User: The target is a DUF1795 domain-containing protein from Methanobacteriaceae.

Target sequence: MAPQHYDENGISFNYPANWKTGVITDLPGAVVGISESGNVDVKIFKKQMPADSNLETVYNDSLTNQTIELDEYGYQQISSKTITVDGVRTYENIYQTGKNSTQTRQKIRQVWLEKNGYIYTIICTVIPPEDFPEKNMAFDEIINSFHVS

Starting minibinder: MKLIDFFALFESNPALAPLRKKFKKFLKLAAKNKLTKDERKELFKEFREAAKSVDEEDSKKLKTLMITVLQFLLI

Computed backbone of the complex, before any changes:
């Protein structure tokens, strides 16, 4: 099946044939959601770069805050590195929640990029984490084709 | 088309209905960068208490919502 193409709201990307796009209700800065099911989705957010800041600082501050605030949900960082998206250096954080059966187990891949004074964050979520290797191919398709117009 | 509708959870269960207005206010404060850490913690305390008073399916949905909201707030 040929991939689908999204081109709206100042961004574009390709996504799998059997996935759907939609509106994320009432989350500030939400641009679009793309999902296969209730267990696998990608959410894209946009916000203005804070005054006198930069992407590295915003990313590192967010990592620190995630470590603190998600600890009670069983936060475990898996990797933090840079990758290239849309011709620019971006930051990628991969983490997991849930250390036991009472905590919700998810695996999350976040990509942070700056374009035109805005920060775009692409958040990929899989429930349960064991499905991530299979679903990550779809995340790669979306991320590697992501473009800010 | 709505991909995610958080308010549907609060409307489908009468025990959760009182949280709908509080969550809407919370999102408005977050959109204006006026949400305090104490306001978030208070709402999350109410969500945790509500999760104990509903069936397992709704409890899981509420806990997943809490993680989703935190992910949004921390980016």
């Amino acid at each position: 099946m040929a991939p689908q193409h999204y081109d709206e709201n100042g961004i574009s990307f390709n996504y799998p044939a059997n996935w759907k796009t939609g509106v994320i209700t009432d989350l500030p800065g939400a641009v679009v959601g793309i999902s296969e099911s209730g267990n696998v989705d990608v959410k894209i957010f946009k916000k203005q770069m804070p005054a006198d800041s930069n992407l590295e600082t915003v990313y590192n501050d967010s990592l620190t805050n995630q470590t603190i605030e998600l600890d009670e949900y069983g936060y475990q960082q898996i990797s933090s590195k840079t990758i290239t998206v849309d011709g620019v250096r971006t930051y990628e954080n991969i983490y997991q929640t849930g250390k036991n059966s009472t905590q919700t187990r998810q695996k999350i891949r976040q990509v942070w990029l700056e374009k035109n004074g805005y920060i775009y964050t692409i958040i990929c979520t899989v429930i349960p984490p064991e499905d991530f290797p299979e679903k990550n191919m779809a995340f790669d398709e979306i991320i590697n084709s992501f473009h800010v117009s | 088309m709505k991909l995610i509708d958080f308010f549907a959870l609060f409307e489908s269960n009468p025990a959760l209905a009182p949280l709908r207005k509080k969550f809407k206010k919370f999102l408005k404060l977050a959109a204006k960068n006026k949400l305090t850490k104490d306001e978030r913690k208070e709402l999350f305390k109410e969500f945790r208490e509500a999760a104990k008073s509903v069936d397992e399916e709704d409890s899981k949905k509420l806990k997943t919502l809490m993680i989703t909201v935190l992910q949004f707030l921390l980016i």

The structures here are computed rather than measured, so every effect on binding is a prediction.

The first trial is F7P. Phe7, in the binder's first helix, only grazes the target's Asp26. What does proline do there?

Model: Predicted binding stays about the same, so the starting design remains the baseline. Pro7 makes no lasting contact with the target, and the ring it replaces probably contributes little at this stage.

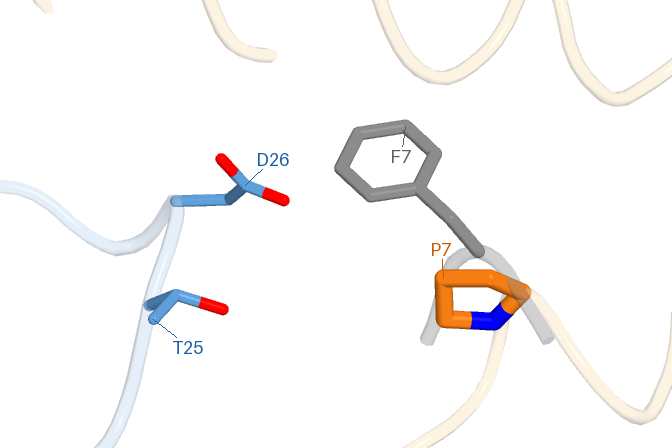
F7P near the target's Thr25 and Asp26, with the old side chain in gray, the new one in orange and target residues in blue. Here and below, any dashes link polar atoms that lie close in one sampled model; some don't hold up in repeat predictions, and the text doesn't count them.

User: What about F72V? Phe72, in the binder's fourth helix, rests against the target's Leu27, Pro28 and Phe45.

Model: This change is predicted to strengthen binding, and it enters the baseline. Val72 still meets Leu27 and Phe45 but lets go of Pro28. Elsewhere, the binder's Thr64 gains a hydrogen bond to the target's Thr104, while the binder's Ile67 loses touch with that residue. A smaller hydrophobic side chain may let the helix settle more comfortably.

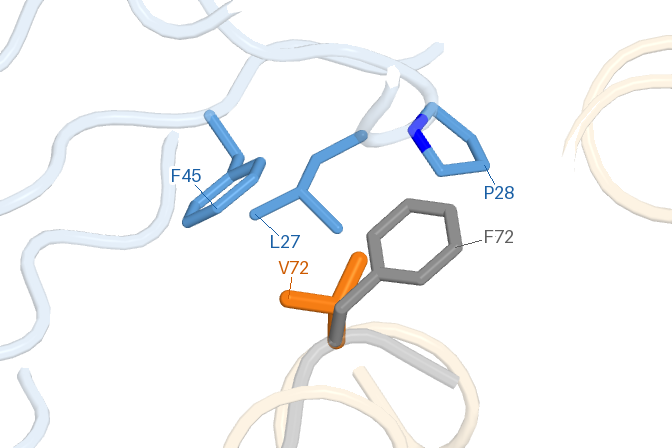
F72V beside the target's Leu27, Pro28 and Phe45.

User: Next is K37L+I67F+Q71L. Lys37, in the third helix, brushes the target's Glu69. In the fourth, Ile67 lies against the target's Tyr73 and Thr97, and Gln71 hydrogen-bonds to its Tyr95.

Model: Binding is predicted to be essentially unchanged, and the baseline stays. Leu37 is out of contact, but Phe67 spreads across the target's Leu70, Tyr73, Tyr95, Thr97, Gln106 and Ile108, and Leu71 meets its Gln66 and Ile123. The hydrogen bonds to Tyr95 and Thr104 disappear, which may offset the extra packing.

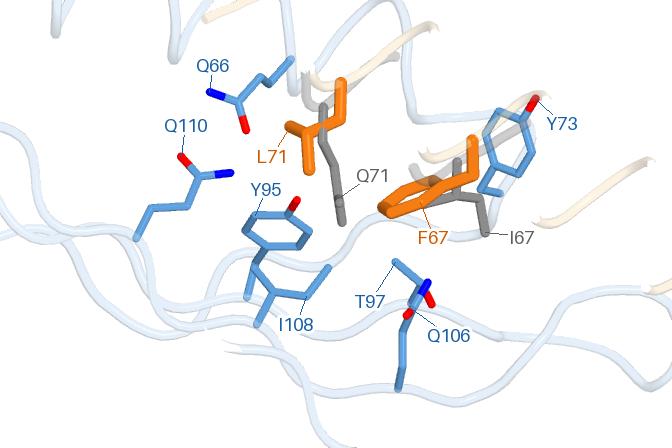
I67F and Q71L among the target's Gln66, Tyr73, Tyr95, Thr97, Gln106, Ile108 and Gln110.

User: And F6Y+K37R+L70Y? The binder's Phe6 touches the target's Leu27, and Lys37 skims its Glu69. The binder's Leu70 sits against the target's Glu69, Leu70 and Tyr73.

Model: This design is predicted to bind much more weakly and is dropped. Neither Tyr6 nor Arg37 holds a contact, while Tyr70 keeps the leucine's neighbors. Losing the hydrophobic contact with Leu27 could matter, as could fitting a larger, more polar ring at position 70, but the trial cannot separate them.

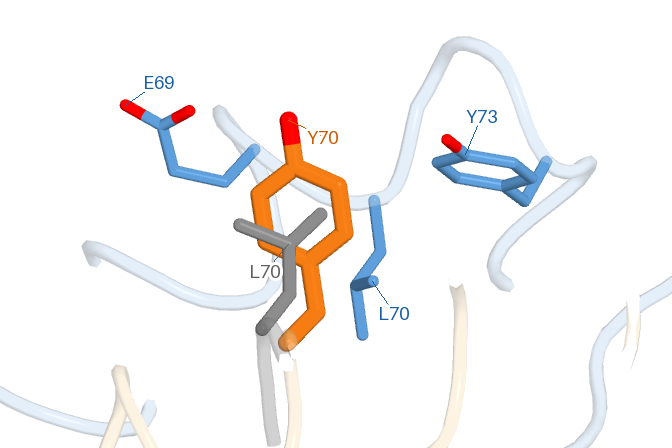
L70Y against the target's Glu69, Leu70 and Tyr73.

User: How does M66F+Q71T fare? The binder's Met66 leans on the target's Tyr73, and Gln71 has its hydrogen bond to Tyr95.

Model: The pair is predicted to weaken binding, so it is not kept. Thr71 preserves the hydrogen bond, but Phe66 hardly reaches Tyr73, and the binder's Thr64 loses its bond to Thr104. A rigid ring may follow this surface less well than flexible methionine, though the threonine could also be responsible.

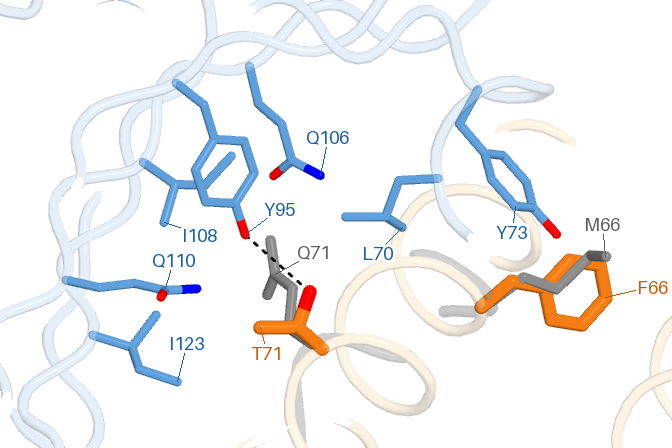
M66F and Q71T near the target's Leu70, Tyr73, Tyr95, Gln106, Ile108, Gln110 and Ile123.

User: Now K60E+K63V, both in the fourth helix. Lys60 lightly touches the target's Ser101 and Thr104, and Lys63 hydrogen-bonds to the backbone of its Thr102.

Model: The design is predicted to bind more tightly and becomes the baseline. Glu60 only grazes Thr104, while Val63 trades the hydrogen bond for contact with the target's Tyr73. The binder's Gln71 also gains the target's Ile123, and its Ile75 moves from Trp112 and Ile123 toward Lys47. Hydrophobic packing against Tyr73 is a plausible reason for the gain, although the charge reversal at position 60 may contribute.

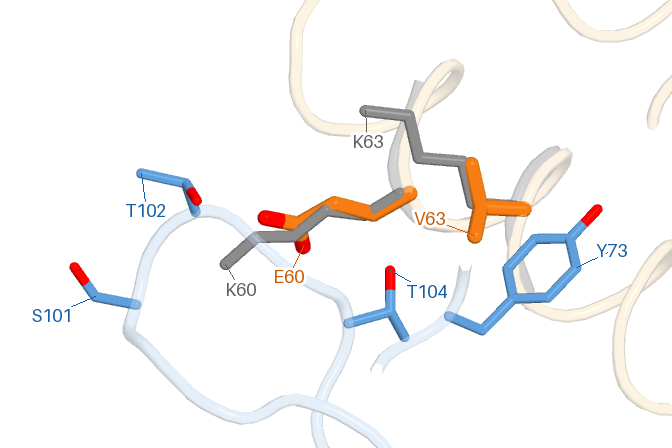
K60E and K63V beside the target's Tyr73, Ser101, Thr102 and Thr104.

User: What happens with I4S+I75Y, near opposite ends of the binder? Ile4 pairs its backbone with the target's Val23 and Thr25 and touches Ile24, Asp41 and Lys43. The terminal Ile75 rests on the target's Phe45, Lys47 and Thr121, with a backbone hydrogen bond to Lys47.

Model: A large weakening of binding is predicted, so the baseline holds. The binder shifts on the target, leaving Ser4 just within reach of Asp26 and Tyr75 only skimming Lys47, Pro50 and the nearby helix. Both ends lose their anchoring, perhaps because serine is too small to cover Ile24 and tyrosine too bulky for the terminal site.

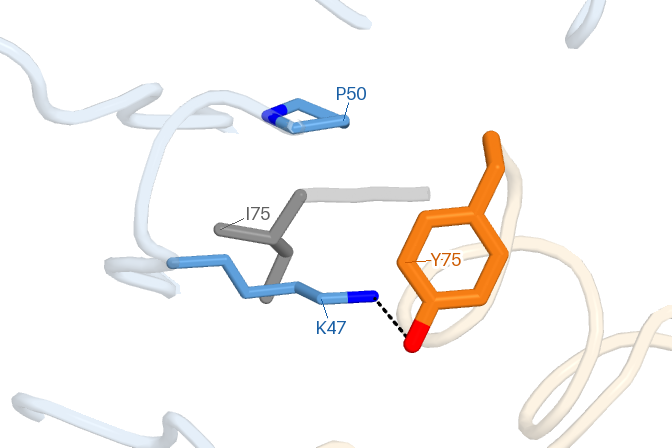
I75Y near the target's Lys47 and Pro50, with the old binder laid onto the new pose.

User: Then A31L+N33G+I75S? Ala31, in the second helix, touches the target's Pro28, and the loop residue Asn33 has no regular partner. Ile75 sits on Phe45, Lys47 and Thr121 as before.

Model: Little changes in predicted binding, and none of these is carried forward. Leu31 stays on Pro28, and Gly33 makes no contact. Ser75 keeps the backbone bond to Lys47, touches Thr121 and adds a hydrogen bond to the target's Gln110, which may make up for the lost hydrophobic surface.

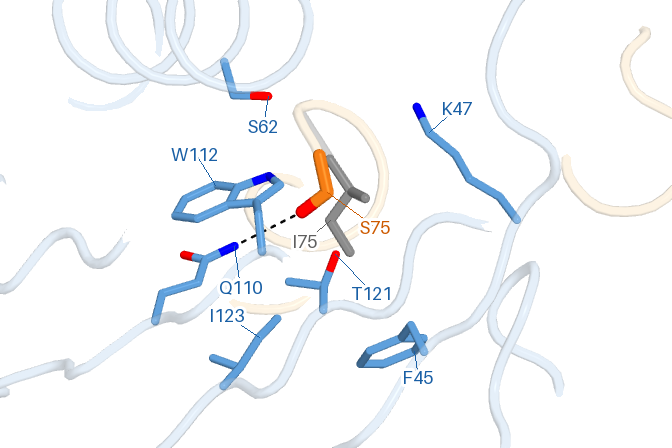
I75S among the target's Phe45, Lys47, Ser62, Gln110, Trp112, Thr121 and Ile123.

User: Consider F44K+Q71T+I75T. Phe44, in the third helix, brushes the target's Tyr73. Gln71 bonds to its Tyr95 and touches Ile123, and Ile75 occupies the site by Phe45, Lys47 and Thr121.

Model: Together they are predicted to weaken binding and are set aside. Lys44 forms salt bridges with the target's Glu69 and Glu72, and Thr71 keeps the glutamine's partners, but Thr75 retains only the backbone bond to Lys47. Exposed salt bridges may not repay the lost packing. Q71T also appears in the earlier weaker pair, making it a suspect, though it is not tested alone.

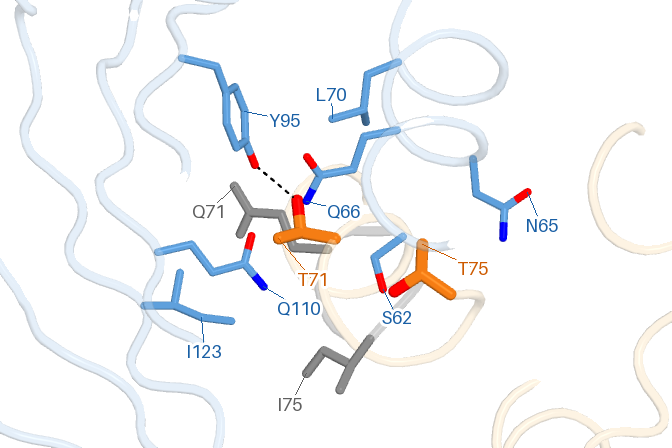
Q71T and I75T near the target's Ser62, Asn65, Gln66, Leu70, Tyr95, Gln110 and Ile123.

User: What does L16K do? Leu16, in the binder's second helix, has no lasting contact with the target.

Model: The binder is predicted to bind far more weakly, and the change is discarded. Lys16 does not reach the target either, and the small contact shifts elsewhere do not explain the drop. Leucine may help hold the binder's own helices together, a job poorly suited to a charged side chain.

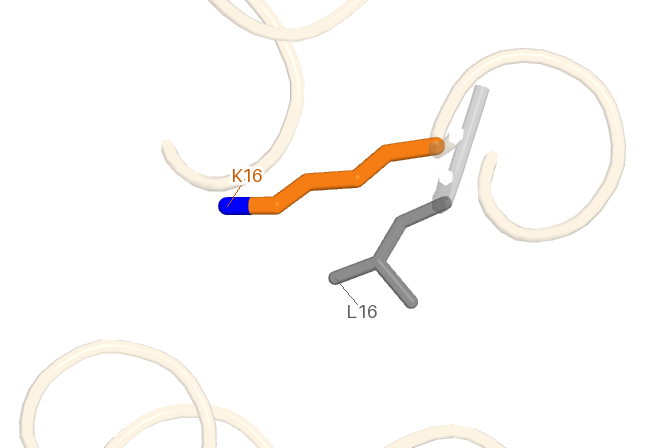
L16K, with no target residue close enough to be drawn.

User: How about A30W+Q71F+I75Y? The binder's Ala30 just reaches the target's Pro28. Gln71 engages Tyr95 and Ile123, and Ile75 engages Phe45, Lys47 and Thr121.

Model: These changes are predicted to weaken binding sharply, leaving the baseline in place. Trp30 meets Pro28 and Lys47, but the binder is displaced. Phe71 now lies along the target's Asn65, Gln66, Glu69 and Leu70, and Tyr75 hydrogen-bonds to Asn65. Both residues leave the target's strands for its helix, suggesting that the added bulk does not fit. Both designs with Tyr75 sit differently on the target, though each carries other changes.

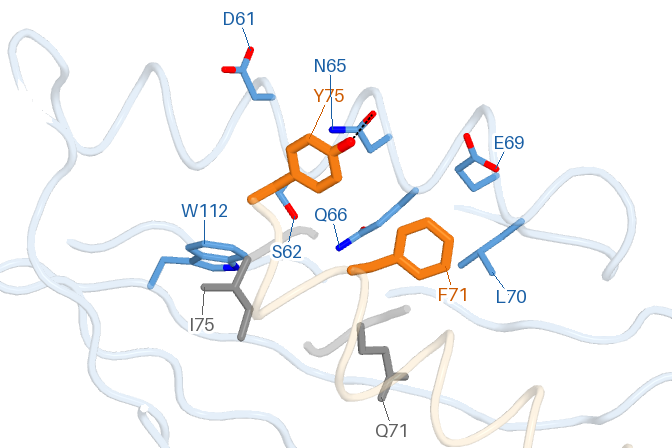
Q71F and I75Y near the target's Asp61, Ser62, Asn65, Gln66, Glu69, Leu70 and Trp112.

User: Next comes R40A+L74E. The binder's Arg40 forms a salt bridge with the target's Glu69. Leu74 lies along the target's Asn65, Gln66 and Glu69, with a backbone hydrogen bond to Ser62.

Model: Much weaker binding is predicted, and the pair is rejected. Ala40 makes no contact, and Glu74 turns toward the target's Val58 and Lys47, forming a salt bridge with the lysine. The binder's Ile67 and Leu70 both lose the target's Tyr73. The original bridge and the leucine probably help seat the binder against the target's helix, but their shares are unknown.

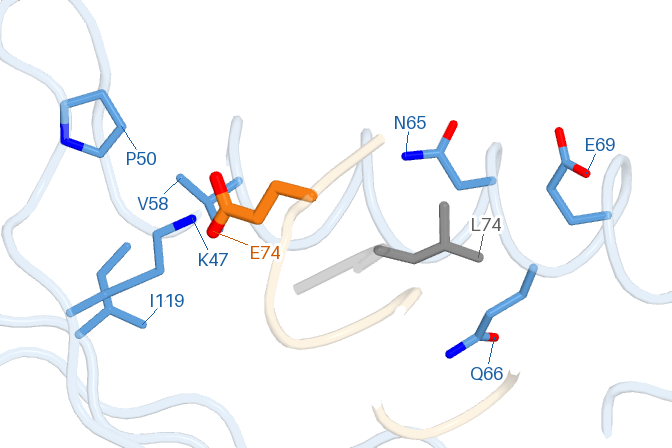
L74E among the target's Lys47, Pro50, Val58, Asn65, Gln66, Glu69 and Ile119.

User: And I75S alone, replacing the isoleucine that touches the target's Phe45, Lys47 and Thr121?

Model: Predicted binding is about level, so Ile75 stays. Ser75 again keeps the backbone bond to Lys47 and hydrogen-bonds to Gln110. With this change isolated, it appears that a small polar side chain with a partner can stand in for hydrophobic packing here.

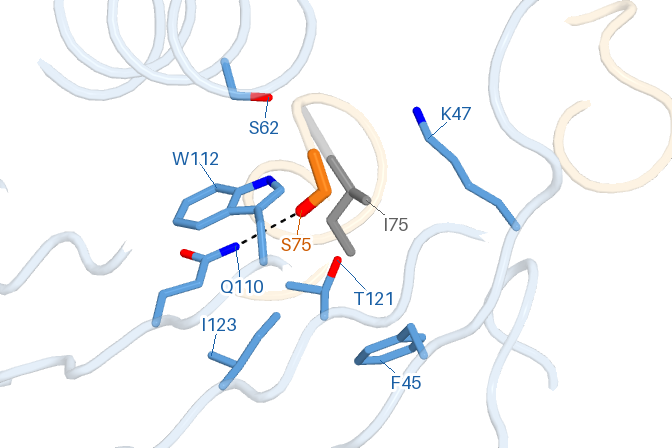
I75S on its own, near the target's Phe45, Lys47, Ser62, Gln110, Trp112, Thr121 and Ile123.

User: What about V63H? The binder's Val63 rests against the target's Tyr73.

Model: Histidine is predicted to weaken binding, so valine remains. His63 gives up Tyr73 and hydrogen-bonds to the backbone of Thr102, as the original lysine does. This supports the inference that hydrophobic contact with the tyrosine is worth more than that hydrogen bond.

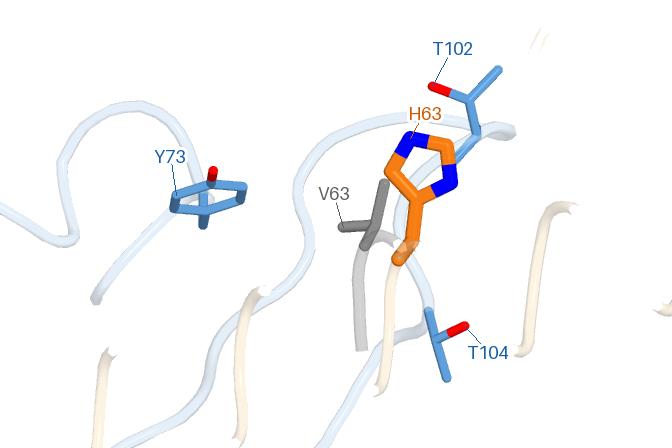
V63H beside the target's Tyr73, Thr102 and Thr104.

User: Now F6M+F7Q. The binder's Phe6 touches the target's Leu27, and in this baseline Phe7 lies against its Thr25 and Asp26.

Model: This version is predicted to bind more weakly and is not retained. Met6 only brushes Asp26, Gln7 loses contact, and the binder's Leu3 and Ile4 lose the target's Ser35 and Lys43, respectively. The rings probably steady this end against the target's loop. Since Phe7 is replaceable in the starting design, Phe6 may matter more, though Phe7 is now more engaged.

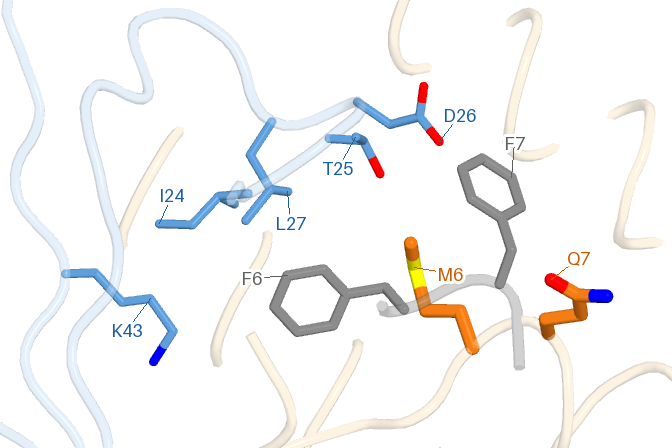
F6M and F7Q near the target's Ile24, Thr25, Asp26, Leu27 and Lys43.

User: How does A31L+R48K+T64V turn out? The binder's Ala31 touches the target's Pro28, Arg48 forms a salt bridge with its Glu72, and Thr64 now only skims its Thr104 and Gln106.

Model: The combination is predicted to strengthen binding and becomes the baseline. Leu31 stays on Pro28, Lys48 keeps the salt bridge, and Val64 lightly touches Thr104, Gln106 and Ile127. The contacts change too little to explain the gain. Somewhat more hydrophobic surface may help, but no single change can take the credit.

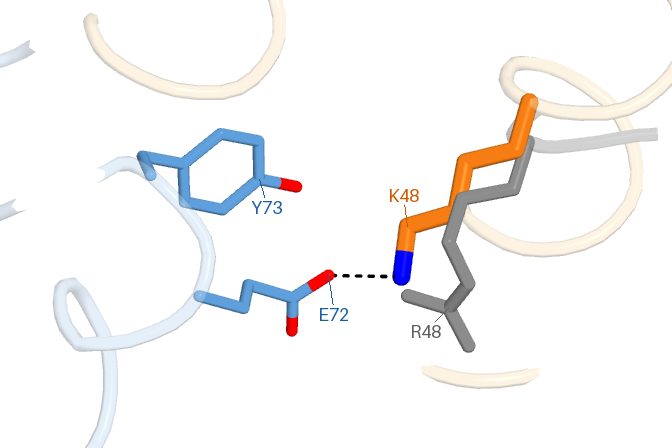
R48K beside the target's Glu72 and Tyr73.

User: Which design is best overall, and what does this target want from a binder?

Model: The best carries A31L+R48K+K60E+K63V+T64V+F72V. It is predicted to bind much more tightly than the starting design, with a confidently modeled interface.

Final sequence: MKLIDFFALFESNPALAPLRKKFKKFLKLALKNKLTKDERKELFKEFKEAAKSVDEEDSEKLVVLMITVLQVLLI

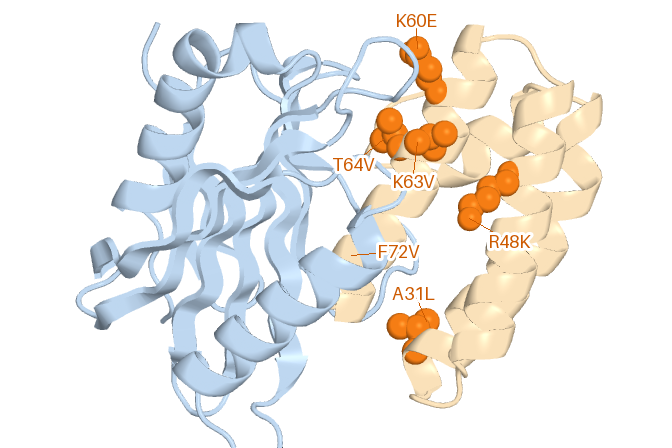
The final complex, with the target in pale blue, the binder in pale orange and the side chains that differ from the start as orange spheres.

The predictions favor a fourth helix that carries the interface with small to medium hydrophobic side chains. The binder's Val63, Ile67 and Leu70 gather around the target's Tyr73, Val72 meets its Pro28 and Phe45, and Leu74 lies along its helix. The binder's Gln71 supplies a hydrogen bond to Tyr95, while position 75 accepts isoleucine or serine, with its backbone bonded to the target's Lys47.

Around this, the predictions favor hydrophobic residues at binder positions 4, 6, 7, 30 and 31 against the target's stretch from Val23 to Pro28, and positive charges at 37, 40 and 48 facing its Glu69 and Glu72. They disfavor histidine at binder position 63 and lysine in place of Leu16, even though that leucine lies away from the interface. On less certain evidence from combined changes, they also argue against tyrosine at 70 or 75, threonine at 71 and a negative charge at 74.